Substitutions in a nanobody against ribosome-binding factor A

The nanobody covered a patch of bacterial ribosome-binding factor A made up of one face of a helix, the loop after it and a short strand, with further contacts on a neighbouring loop and helices. The surface mixed hydrophobic side chains, charged residues and exposed backbone.

Target sequence: MKRQRLDKIDRLIQRELARIVREDLKDPRLGFVTITRVETTADLNYAKVHVGCIGDRHQAKQSLLALESAKRFLRGELGEAVDLRHTPELQFVEDRSAEKAIAVTHLIDEVVKERPGE

Starting nanobody: EVQLVESGGGLVQAGGFLRLSCELRGSTLSDKPVAWFRQAPGKEREFVAGMRYNAAYTEFVKGRFTISRDNAKSTVYLQMSSLKPEDTAIYFCARSDGLVGFVGPEYFDYWGRGTQVTVSS

Nothing here was measured in the lab: all structures and binding effects were computed. Numbering runs sequentially along each chain rather than by an antibody scheme, and residues belong to the nanobody unless labelled as the target's.

At the start, CDR3 made backbone hydrogen bonds with target R22 and V33, while S96 hydrogen-bonded to that arginine and D109 formed a salt bridge with it. P33 in CDR1 and framework F47 lay against target F32. Each mutant was built from, and compared with, the best design so far, called the incumbent.

1. V100A shortened a CDR3 valine that touched target V21, R22 and L30. Predicted affinity increased, and the mutant became the incumbent. Alanine kept the contact with target V21 and the backbone hydrogen bond to target R22 but gave up the other packing. A smaller side chain may have let the loop settle more comfortably against the helix.

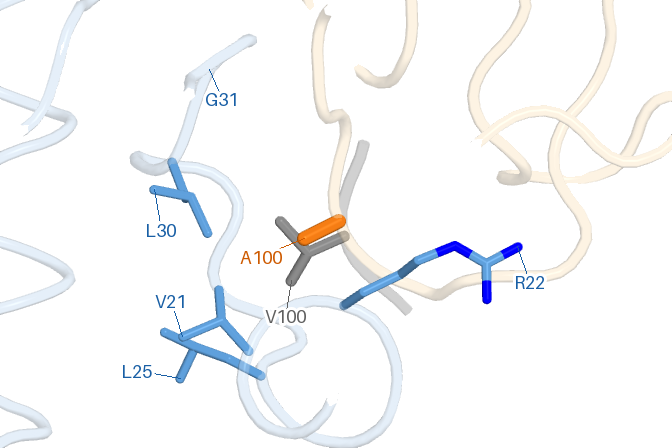
V100A beside target V21, R22 and L30, with the old side chain gray, the new one orange and target residues blue. In every panel, a dashed line is a polar contact in that particular model; a bond that most other predictions lack is treated as absent in the text.

2. A100I/G101H/V103I enlarged three CDR3 residues. A100 touched target V21, G101 and V103 paired with the backbone of target V33, and V103 also lay against target F32, T34 and I54. Predicted binding was far weaker, and the incumbent stayed. No reliable pose emerged. Crowding of this closely fitted stretch is plausible, though no single substitution can be blamed.

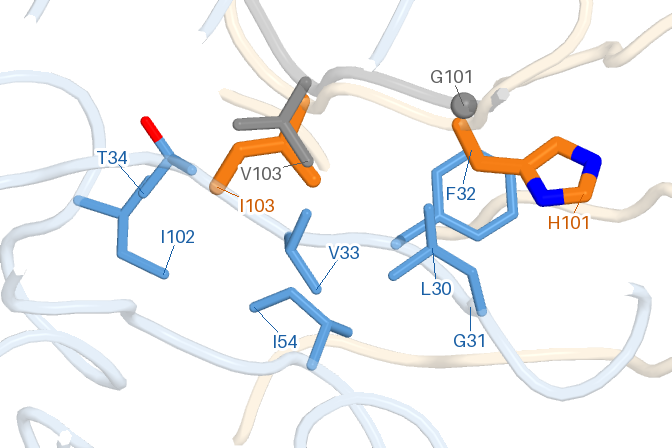
V103I and G101H with target F32, V33, T34 and I54.

3. G50F/T58Y/Y107F altered CDR2 residues G50 and T58, which grazed target F32 and I54 respectively, and a CDR3 tyrosine resting on target A18 and R22. The result was a much poorer predicted binder and was discarded. It could not be placed confidently on the target. The new CDR2 rings may have lacked room, but their effect was not separated from the loss of the tyrosine hydroxyl.

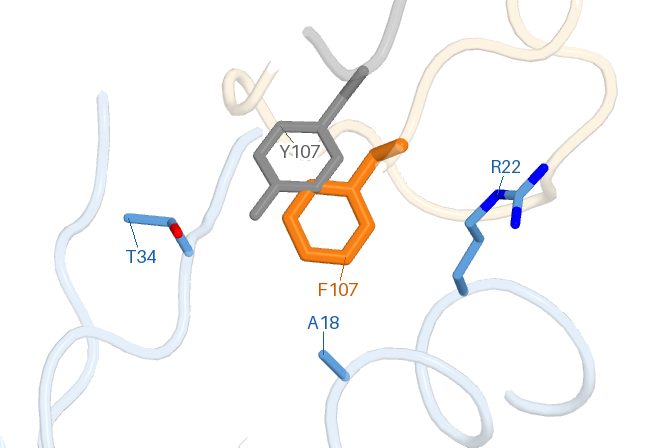
Y107F near target A18, R22 and T34.

4. V34M/M51L/F108Y changed one residue in each CDR, all in marginal contact with target F32. Together they were predicted to stabilize the complex and were carried forward. The new side chains remained peripheral, but R52 now packed against target F32. The benefit may have come indirectly, through how the loops were supported, and cannot be assigned to one substitution.

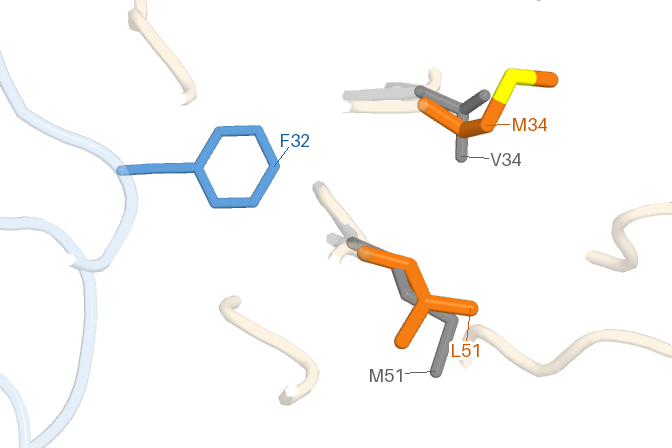
V34M and M51L with target F32.

5. T58V/L99H/Y107H replaced the threonine near target I54, a CDR3 leucine lying along target E23 to K26, and the tyrosine on target A18 and R22. Predicted affinity was essentially unchanged, so the incumbent remained. Both histidines kept their backbone hydrogen bonds to target R22, but packing narrowed to target K26 for H99 and target R22 for H107. Meanwhile R52 bonded to the backbone of target K26, and A100 packed against target R22. Gains and losses may have cancelled.

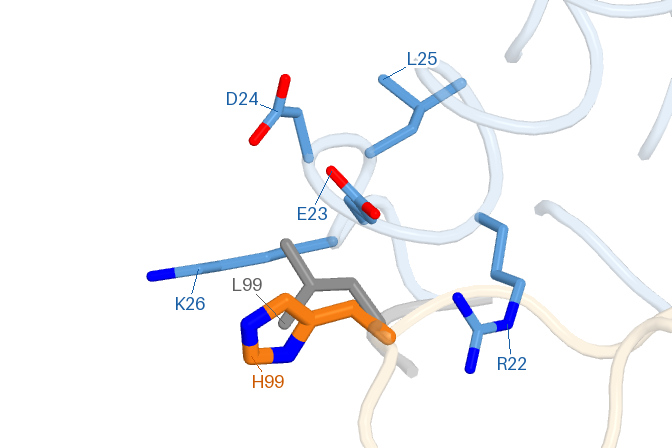
L99H alongside target R22 to K26.

6. F102Y added a hydroxyl to the CDR3 ring seated among target A18, V21, R22 and V33. Predicted affinity decreased sharply, and phenylalanine stayed. Tyrosine retained those contacts and even hydrogen-bonded to the backbone of target A18, so the contacts alone do not explain the loss. Burying a polar group in this largely hydrophobic site may have cost more than the bond returned.

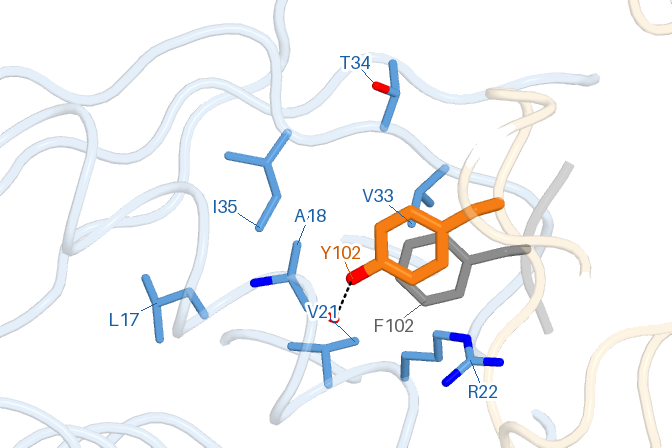
F102Y among target A18, V21, R22 and V33.

7. Y107Q put a flexible amide in place of the ring covering target A18 and R22. This was predicted to destabilize the complex severely and was not kept. Glutamine preserved the backbone hydrogen bond and packing with target R22, but lost target A18, and the pose shifted. Histidine had also lost that contact in mutant 5 without a net penalty, so a flat ring over the arginine may be what mattered, although that mutant carried other changes.

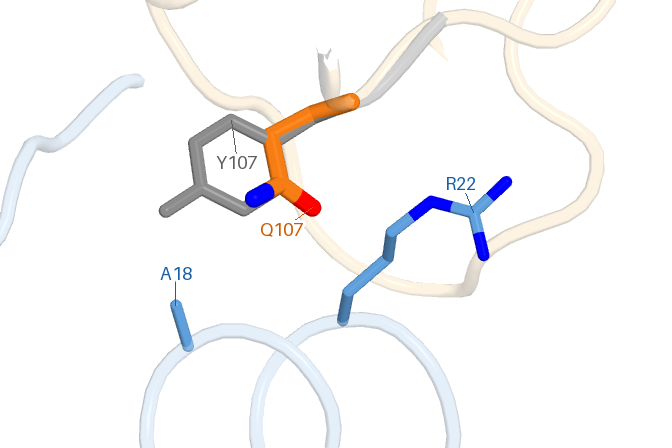
Y107Q with target A18 and R22, the old binder superimposed on the new pose.

8. R52Q/T58V/L99H changed the CDR2 arginine on target F32, the threonine skimming target I54 and the leucine along target E23 to K26. Predicted binding was stronger, making this the incumbent. Q52 still touched target F32, V58 grazed target I54 and E99, and H99 kept its backbone bond while packing against target K26. D31 gained a salt bridge to that lysine. Since mutant 5 shared T58V/L99H, the difference presumably came from replacing R52, retaining Y107, or both.

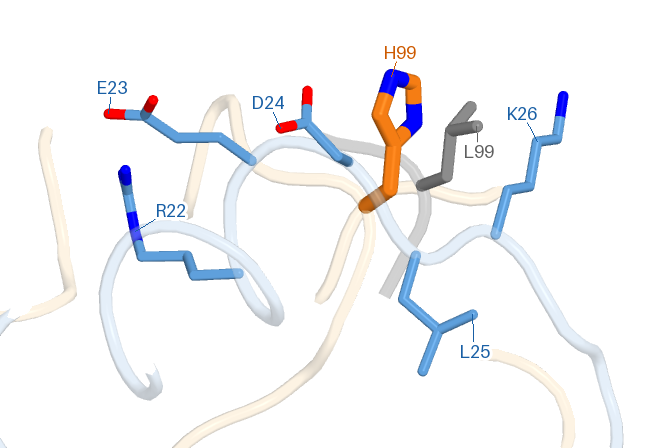
L99H next to target R22, E23 and K26.

9. L51M/Y57S/P105Y involved residues with little direct contact. In CDR2, L51 brushed target F32 and Y57 brushed target I54 and G55, while P105 in CDR3 had no steady partner. The mutant was a far poorer predicted binder and was dropped. The pose moved, leaving S57 just touching target Q59, while A55 lost its backbone hydrogen bond to that residue and A56 left target I54. The replaced residues may have helped shape the loops.

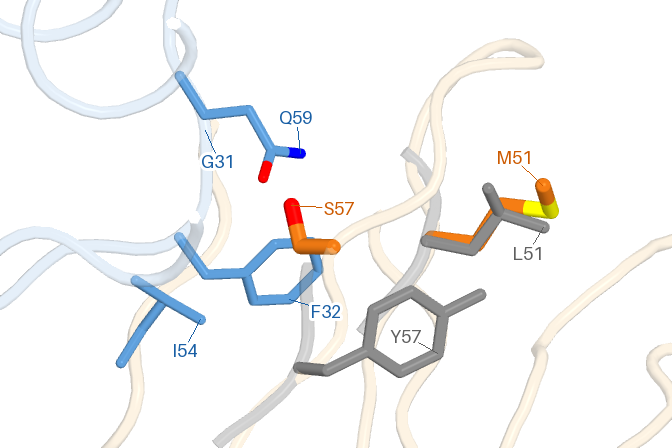
Y57S and L51M near target F32, I54 and Q59, the old binder overlaid on the new pose.

10. F102V put a small branched side chain where the ring spanned target A18, V21, R22 and V33. Predicted affinity decreased, leaving the incumbent in place. Valine reached only target R22 and probably left the site underfilled. Taken with F102Y, this suggested a preference for a large, wholly nonpolar side chain.

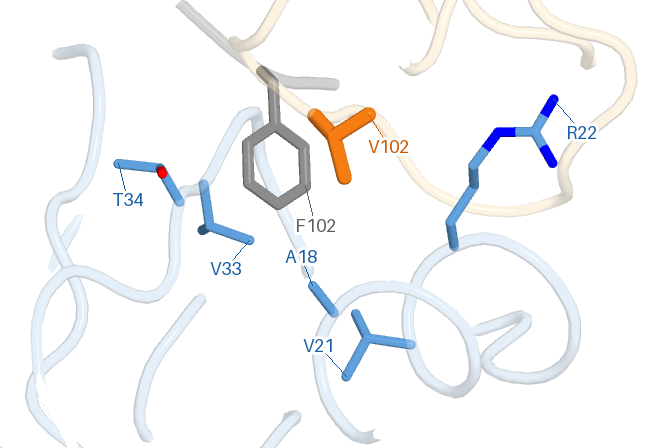
F102V facing target A18, V21, R22 and V33.

11. G50W/E59Y/D109W introduced aromatics at the glycine near target F32, a CDR2 glutamate with a backbone hydrogen bond to target E99, and the aspartate paired with target R22. Predicted binding was much weaker, and none was retained. There was no trustworthy pose to inspect. Tryptophan cannot form the salt bridge, and bulk at position 50 was again a possible problem.

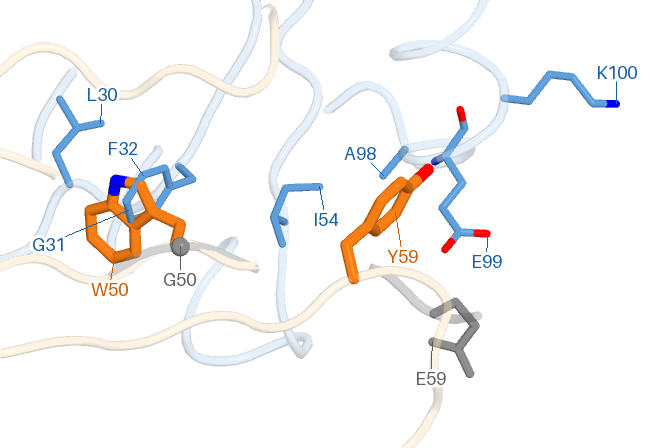
E59Y and G50W near target F32, I54 and E99, the mutant overlaid on the earlier design's pose.

12. G98Y/P105S/Y107I changed a CDR3 glycine at the edge of target R22, the proline without a steady partner, and the tyrosine on target A18 and R22. The combination was predicted to destabilize the complex greatly and was set aside. Y98 packed against target R22 and E23, and H99 reached target D24, but I107 lost target A18 and S96 lost its hydrogen bond to target R22. The added packing apparently could not offset disruption around the arginine.

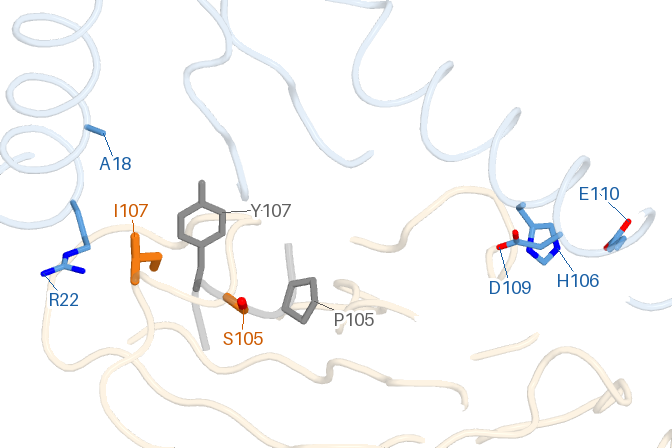
Y107I and P105S with target A18, R22 and H106.

13. Y53R/A100S/D109P replaced the CDR2 tyrosine on target P28, the alanine on target V21 and the aspartate bridging to target R22. Predicted affinity decreased steeply, and the incumbent stood. S100 gained hydrogen bonds to the backbone of target V21 and L25, and D97 took over the salt bridge. However, S96 and Y107 lost their hydrogen bonds to target R22, and D31 parted from target K26. Proline may have distorted CDR3, though its effect was not isolated.

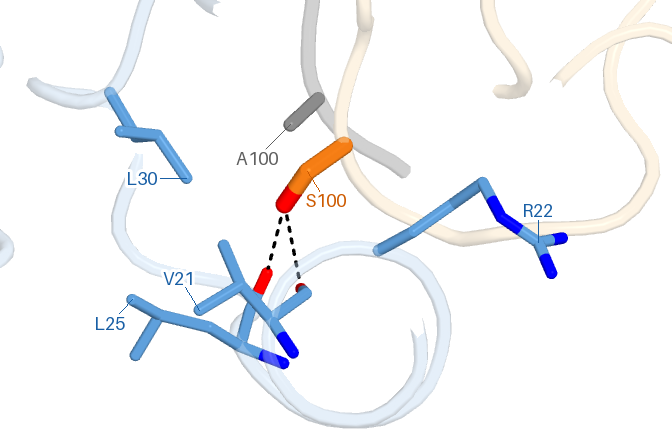
A100S among target V21, R22, L25 and L30.

14. G101F added a ring to the glycine paired with the backbone of target V33. It gave a much poorer predicted binder, so glycine was retained. The backbone bond survived, and F101 and A56 packed against target F32, but the pose shifted and P33 and Q52 lost hold of that residue. Glycine probably left room for target F32 to meet the other loops.

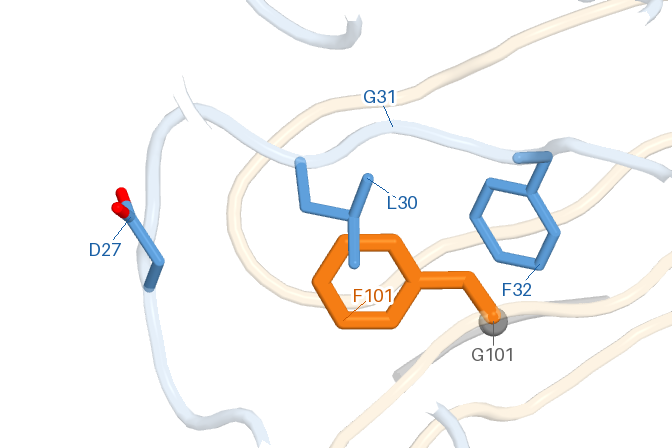
G101F beside target L30, G31 and F32.

15. Q52E/A56G/F102V altered the glutamine on target F32, the alanine on target I54 and the phenylalanine between the target's helix and strand. Predicted binding was far weaker, and the mutant was rejected. No dependable pose was found. F102V alone had been less damaging, suggesting that the new charge, the extra flexibility or both added to the penalty.

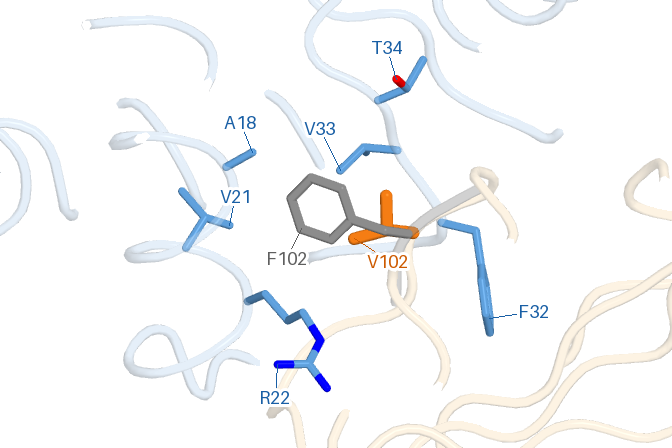
F102V with target A18, V21, R22 and V33, the mutant superimposed on the earlier design's pose.

16. Y53R, this time alone, replaced the ring lying against target P28. Predicted affinity decreased, and tyrosine stayed. Arginine still touched the proline and hydrogen-bonded to the backbone of target D27, P28 and L30, while A56 gained contact with target F32. However, the salt bridge from D31 to target K26 disappeared, as in mutant 13. A positive charge near that lysine may have been unfavorable, and aromatic rings generally pack well against proline.

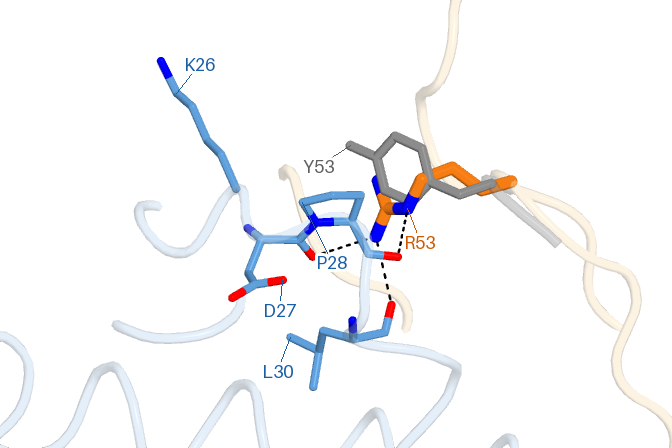
Y53R with target K26, D27, P28 and L30.

The best design overall was mutant 8, a far better predicted binder than the start, with a confidently modelled interface. It carried V34M/M51L/R52Q/T58V/L99H/V100A/F108Y.

Final nanobody: EVQLVESGGGLVQAGGFLRLSCELRGSTLSDKPMAWFRQAPGKEREFVAGLQYNAAYVEFVKGRFTISRDNAKSTVYLQMSSLKPEDTAIYFCARSDGHAGFVGPEYYDYWGRGTQVTVSS

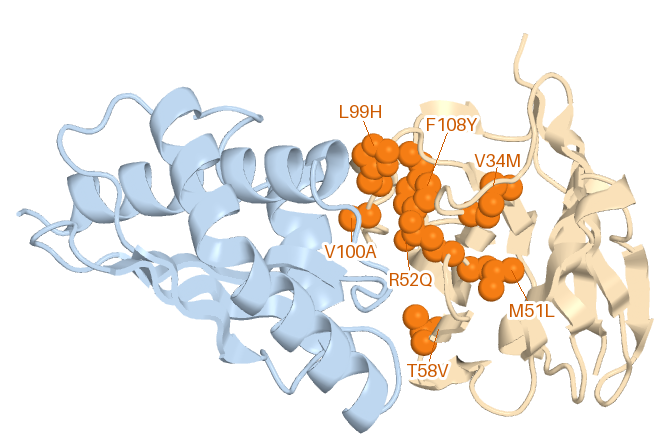
The final complex, with the target pale blue, the binder pale orange and side chains that differ from the start as orange spheres.

For this target, the predictions favor a CDR3 whose backbone pairs with target R22 and V33, with a small alanine at 100, glycine at 101 and a nonpolar phenylalanine at 102. They favor surrounding target R22 with a ring at 107, a hydrogen bond from S96 and an acid at 109, although S96 and D109 were never changed in isolation. Outside CDR3, the preferred arrangement has Y53 on target P28, D31 paired with target K26, and P33, F47 and Q52 around target F32. They argue against bulk at 101 and possibly 50, a hydroxyl or short side chain at 102, glutamine at 107 and arginine at 53. Extra hydrogen bonds alone were a poor guide to predicted affinity.